Client: The target is a MarR family winged helix-turn-helix transcriptional regulator from Actinomycetes.

Target sequence: MPLDPVDALVQLSFVVQRAIATAGAAHDLSVVQVRMLGILRDREPGMLELGVHLGLDKSSVTGLVSRAEKRGLVRRSASPHDGRVVLVSLTAAGREVTERGEAEIRDRVFALTEHLTARQRAELTMLVGTIVGDESESGEREESGEREESGEREESGEREESGEREA

Starting binder: MSRRRRRLLRLILILSRLVPALAQRLAKAVERAARDSDDDDESREEADRIVDGIYYARDRAQEVLADLYQRVRRAR

Computed backbone of the complex, before any changes:
């Protein structure tokens, strides 16, 4: 029963999402909350920017942040460069929860690969890296070089945000 | 794989996209109702609990759909 590549990726996404949901539930966090905290580990984005990353409109991301702030996990502050921008960052308690949750997710996801050899894991990592496309690796894609869409018009007000919302 | 199974798998994927959209709509409605009422702190805390519950329910529904997808995919 061979998987085609699309089926394989869909099923992998389900398994990874289950790992995230399980780790979040252990800390009384929903998947969307885990995703927010993960973004905040590395960045202090503006509220609207955070909403774009999460696929939530302004009122929904504002509510998500408020509930996390009430739990002491995040805080809001005004941008020093633009007072109209509200920045969101982790508190010390939020960072601790986020780091524990990420460690648990990493362990669960790594365990999914326990049937693979070290060589197969390295090959998987390389293939996934090609698929998700790191900008620093555009040289590798340039060898095949024809699938680049024109410019970066991915949000010139057209369609583009279908399908990856919470699926 | 049969045509019937392909249709079922596609339906499950469609539902997997609709569930998050519905959860977000419900959460917004609950938050709006709490803002529009003659409020008190109790109403806001209740709304927060309900919204958390909505997102937990969304997560559970996504797990069920993923399990169903895998079972249908493996059926003969």
């Amino acid at each position: 029963m061979p998987l085609d590549p699309v089926d394989a990726l869909v099923q992998l996404s389900f398994v990874v999402q289950r790992a995230i949901a399980t780790a979040g539930a252990a800390h009384d966090l929903s998947v969307v909350q885990v995703r927010m905290l993960g973004i905040l580990r590395d960045r202090e984005p503006g509220m609207l920017e955070l909403g774009v990353h999460l696929g939530l409109d302004k009122s929904s991301v504002t509510g998500l942040v408020s509930r996390a702030e009430k739990r002491g996990l995040v805080r809001r502050s005004a941008s020093p460069h633009d007072g109209r921008v509200v920045l969101v960052s982790l508190t010390a308690a939020g960072r601790e929860v986020t780091e524990r949750g990420e460690a648990e997710i990493r362990d669960r996801v790594f365990a999914l690969t326990e049937h693979l050899t070290a060589r197969q894991r390295a090959e998987l990592t390389m293939l996934v890296g090609t698929i998700v496309g790191d900008e620093s690796e555009s040289g590798e894609r340039e060898e095949s070089g024809e699938r680049e869409e024109s410019g970066e018009r991915e949000e010139s007000g057209e369609r583009e945000e279908s399908g990856e919302r919470e699926a | 794989m049969s045509r019937r199974r392909r249709r079922l798998l596609r339906l499950i994927l469609i539902l997997s996209r609709l569930v998050p959209a519905l959860a977000q709509r419900l959460a917004k409605a609950v938050e709006r109702a709490a803002r529009d009422s003659d409020d008190d702190d109790e109403s806001r805390e209740e709304a927060d609990r309900i919204v958390d519950g909505i997102y937990y329910a969304r997560d559970r529904a996504q797990e069920v759909l993923a399990d169903l997808y895998q079972r249908v995919r493996r059926a003969r």

Consultant: Every structure and outcome here is predicted by computation, and none is measured.

Client: With the starting binder as the reference, what does Gln24Lys + Tyr55Leu do?

Consultant: Predicted affinity falls sharply. The binder's Gln24 hydrogen-bonds to target Ser60 and the backbone of target Asp57, while its Tyr55 rests against target Val32. The variant has no reliable placement, and either swap could be responsible.

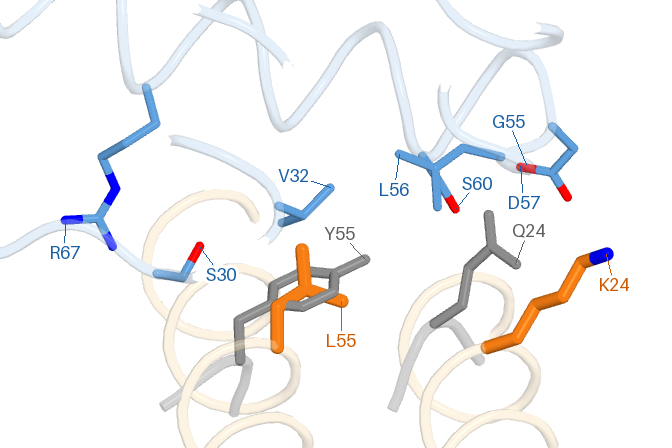
Gln24Lys + Tyr55Leu, with old side chains gray, new ones orange, and target residues, including Val32, Asp57 and Ser60, blue. Each close-up shows one of several predicted models, with close polar atoms joined by dashes; the text goes by what most predictions agree on, which may be fewer bonds.

Client: What about Pro20Asp + Glu31Met + Tyr55Ile?

Consultant: It scores far below the reference, with no dependable pose. Binder Pro20 has no steady partner, but methionine cannot reproduce Glu31's salt bridge to target Arg67, and isoleucine may fit target Val32 less well than tyrosine.

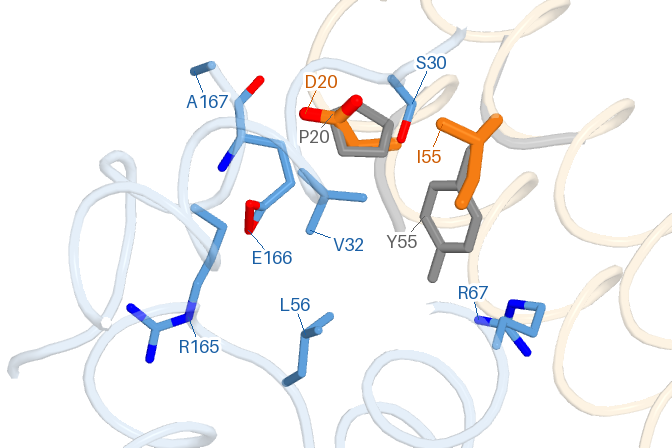
Pro20Asp + Tyr55Ile with target Ser30, Val32, Leu56 and Arg67.

Client: And Leu13Phe + Asp59Leu + Arg73Leu?

Consultant: The modelled interaction gets much weaker, and its geometry is uncertain. Binder Leu13 only grazes target Val10 and Phe14, whereas Asp59 hydrogen-bonds to the target's Val31 backbone and Arg73 pairs with target Asp7. Leucine side chains can supply neither polar link.

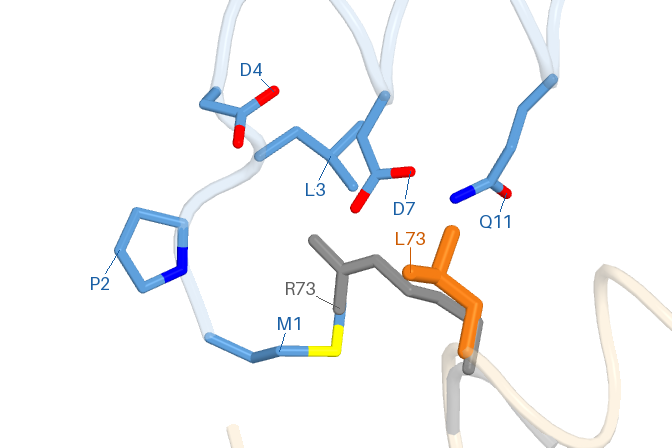
Arg73Leu with target Leu3, Asp7 and Gln11.

Client: How does Glu31Gln fare alone?

Consultant: It comes out far behind in the prediction, without a settled pose. Glutamine keeps glutamate's size but drops its charge, which suggests that the salt bridge to target Arg67 matters.

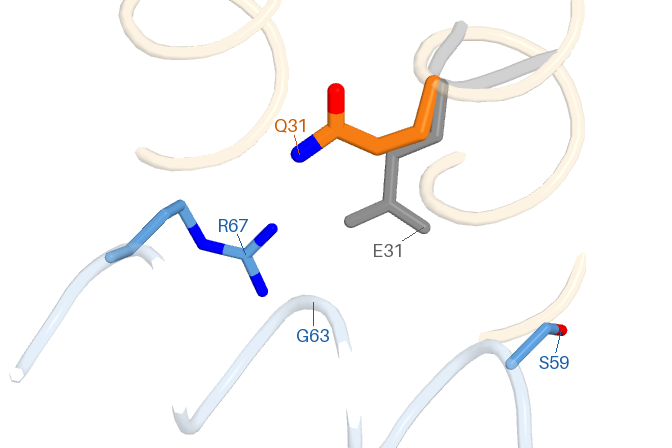
Glu31Gln with target Ser59, Gly63 and Arg67.

Client: What happens with Glu63Arg?

Consultant: Predicted affinity falls. Binder Glu63 brushes target Arg18 and Ala21. An arginine there might repel that target arginine, though the variant's placement is too uncertain to show this.

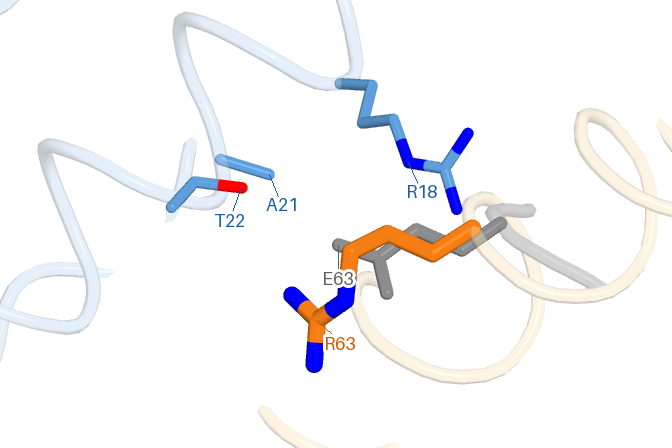
Glu63Arg with target Arg18, Ala21 and Thr22.

Client: How about Asp52Gln + Tyr55Lys?

Consultant: The pair is computed to be strongly unfavorable, with no trustworthy pose. It removes another acid paired with target Arg67 and puts a charge where tyrosine meets the target's nonpolar Val32. Either could hurt.

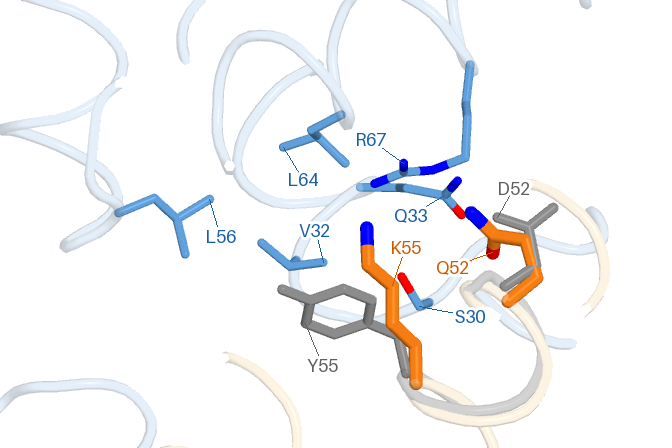
Asp52Gln + Tyr55Lys with target Val32, Gln33 and Arg67.

Client: What does Pro20His do?

Consultant: It scores far below the reference. Binder Pro20 has no consistent contact and the variant cannot be placed reliably, so contacts don't explain this. Proline may influence the first helix's shape.

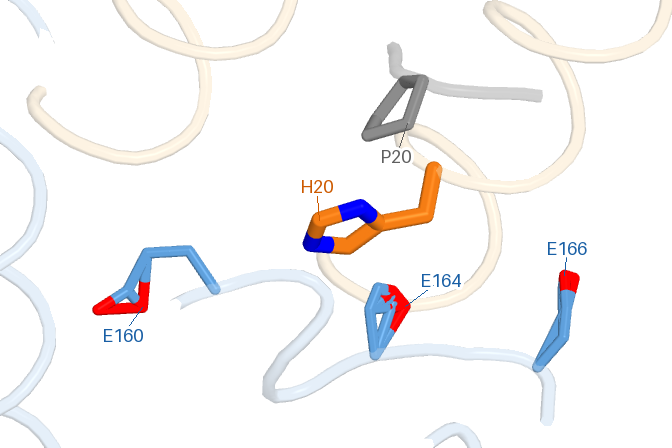
Pro20His with target Glu160, Glu164 and Glu166.

Client: And Pro20Thr + Lys28Arg + Ala66Tyr?

Consultant: Predicted affinity falls steeply, leaving the pose unresolved. In the reference, binder Lys28 pairs with target Asp57, and Ala66 nestles against target Phe14. Tyrosine could crowd that ring, but losing the proline might suffice.

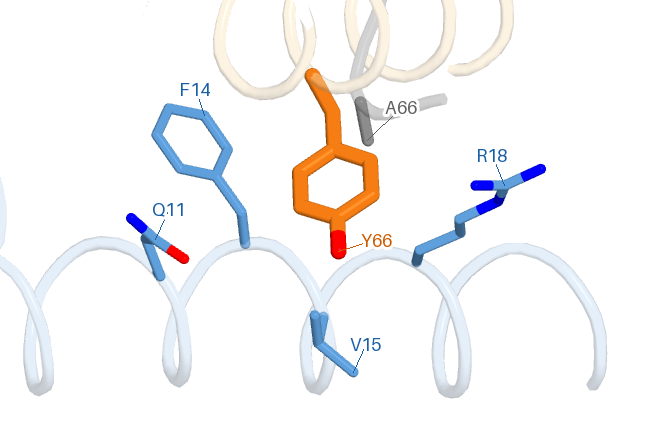
Ala66Tyr with target Gln11, Phe14, Val15 and Arg18.

Client: What comes of Asp59Asn?

Consultant: The modelled interaction gets far weaker, with no clear pose. Binder Asp59 lies against target Ser30 and Val31, hydrogen-bonding to the latter's backbone. Asparagine is similar in size, so charge probably matters: acids suit the exposed backbone NH groups where a helix begins.

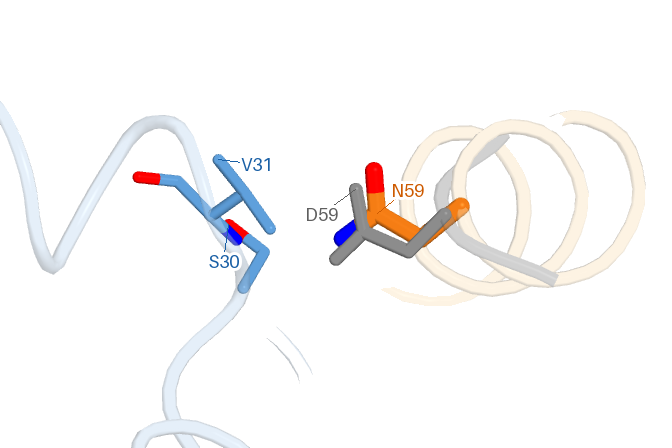
Asp59Asn with target Ser30 and Val31.

Client: How does Ser16Lys + Tyr56Leu fare?

Consultant: It scores above the reference and replaces it. Binder Ser16 has no steady contact, whereas lysine lies against target Phe14, plausibly using its long hydrocarbon stem. Binder Leu56 still touches target Ser30 but gives up tyrosine's hydrogen bonds to the target's Asp28 and Leu29 backbone. The pose also shifts, and neither swap can take sole credit.

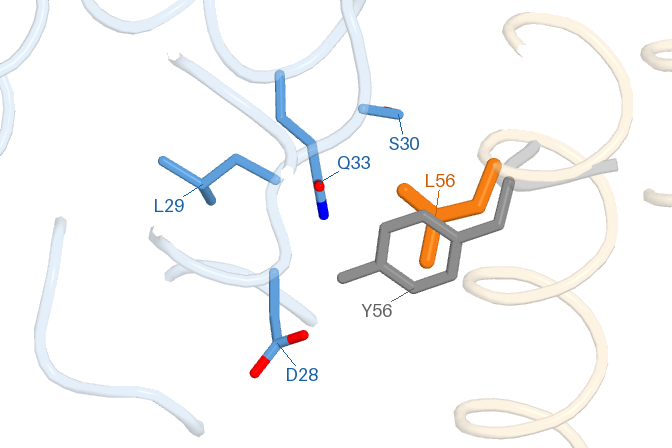
Tyr56Leu with target Asp28, Leu29 and Ser30.

Client: On that reference, what about Tyr55Met + Tyr69Arg + Gln70Ala?

Consultant: This trial comes out far behind in the prediction, with no reliable placement. Binder Tyr69 hydrogen-bonds to target Asp7 and covers target Val10, Gln11 and Phe14, a dual role arginine may not fill. The ring against target Val32 also goes, as does binder Gln70, which makes only glancing contact.

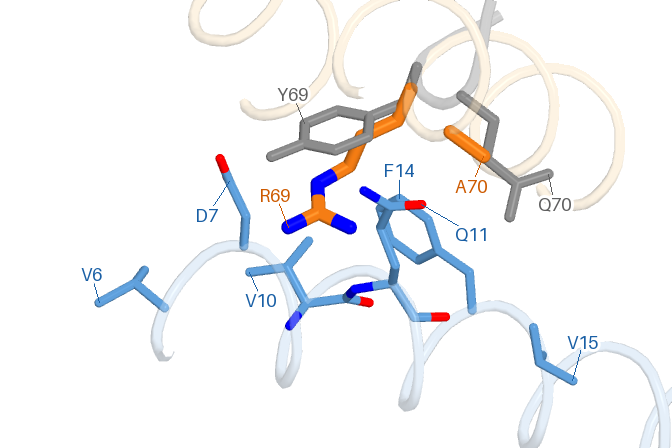
Tyr69Arg + Gln70Ala with target Asp7, Val10, Gln11 and Phe14.

Client: And Val51Ala + Glu63Phe + Ala66Gly?

Consultant: The modelled interaction gets weaker. In a shifted pose, binder Ala51 still meets target Arg67 and Phe63 leans on target Arg18, but Gly66 hardly reaches target Phe14. Glycine may cost both packing and helix stability, although its effect isn't isolated.

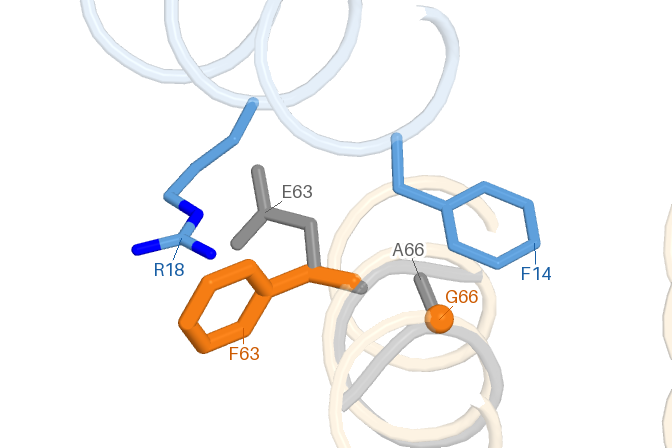
Glu63Phe + Ala66Gly with target Phe14 and Arg18.

Client: What does Lys16Thr + Leu56Phe + Asp59Tyr do?

Consultant: Predicted affinity falls a long way, and no convincing pose emerges. Side chains facing target Phe14 and Ser30 change, and the acid bonded to the target's Val31 backbone disappears. Given Asp59Asn, that loss could be enough.

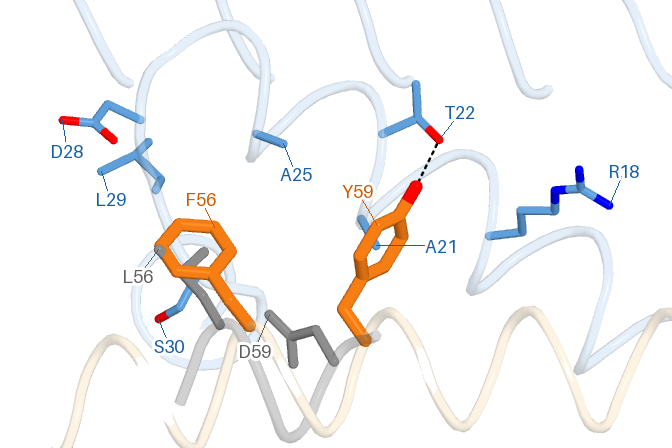
Leu56Phe + Asp59Tyr with target Asp28, Leu29 and Ser30.

Client: How about Arg58Ala?

Consultant: It is computed to be favorable and becomes the reference. Binder Arg58 only skims target Val31 and Val32, and alanine makes no lasting contact. Removing a bulky charge beside these nonpolar residues may explain the gain.

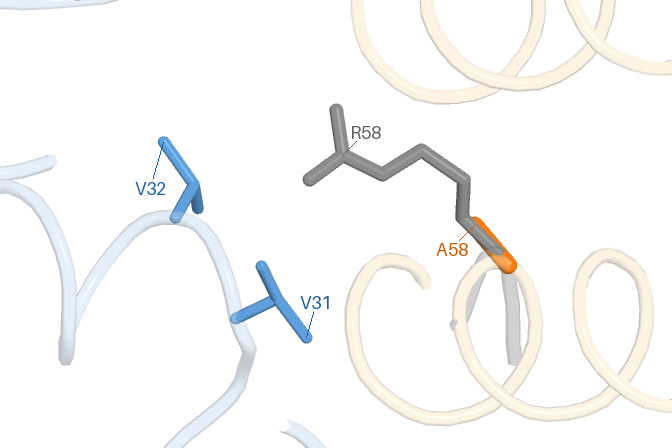
Arg58Ala with target Val31 and Val32.

Client: What happens with Arg25Glu + Asp41Pro + Val51Ala?

Consultant: Predicted affinity rises, and all three swaps join the reference. The contacts don't explain why. Binder position 25 goes from having no steady partner to placing a like charge near target Asp57, position 41 has no regular contact either way, and Ala51 meets target Arg67 as valine does.

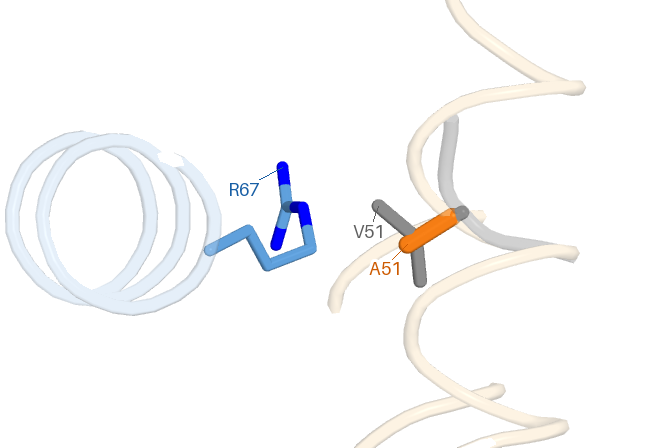
Val51Ala with target Arg67.

Client: And Gln24Lys + Asp67Ile + Arg73Tyr?

Consultant: It scores below the reference. Binder Lys24 stays against target Leu56 and Ser60 but lacks glutamine's hydrogen bonds. Binder Ile67 loses the salt bridge to target Arg18, and Tyr73 trades its salt bridge with target Asp7 for a hydrogen bond. New packing, by binder Tyr73 on target Leu3 and binder Lys28 on target Ser60, apparently fails to compensate.

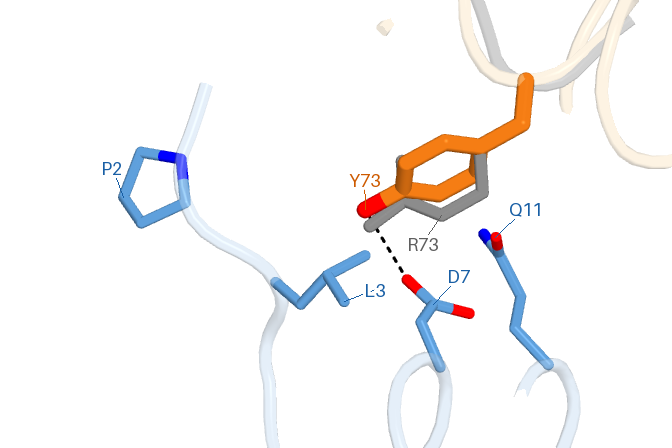
Arg73Tyr with target Pro2, Leu3, Asp7 and Gln11.

Client: Which design is best overall?

Consultant: The one carrying Ser16Lys + Arg25Glu + Asp41Pro + Val51Ala + Tyr56Leu + Arg58Ala. It comes out far ahead of the start in the prediction, with a confidently modelled interface.

Final binder: MSRRRRRLLRLILILKRLVPALAQELAKAVERAARDSDDDPESREEADRIADGIYLAADRAQEVLADLYQRVRRAR

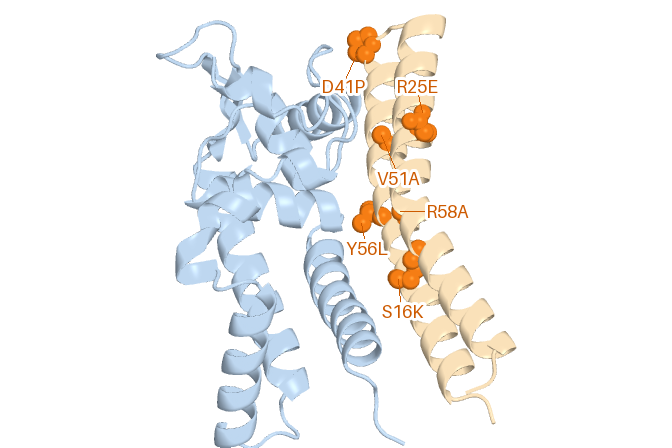
The final complex, with the target pale blue, the binder pale orange and side chains that differ from the start as orange spheres.

Client: What does this target want from a binder?

Consultant: The predictions favor well-placed acids. Single swaps make the clearest case for binder Glu31 against target Arg67 and binder Asp59 at the target's Val31 backbone. The modelled interface also pairs binder Asp48, Asp52 and Asp67 with target Lys70, Arg67 and Arg18, respectively, and binder Lys28 and Arg73 with target Asp57 and Asp7.

Around target Phe14, the favored design packs its Leu13, Lys16, small Ala66 and aromatic Tyr69. It keeps Tyr55 against target Val32 and a hydrogen-bonding Gln24 beside target Ser60, though these positions are only tested in combinations. Alanine is preferred to arginine at binder position 58.

The predictions argue against neutralizing binder Glu31 or Asp59, putting arginine at position 63 near target Arg18, or replacing binder Pro20, despite its lack of a steady contact.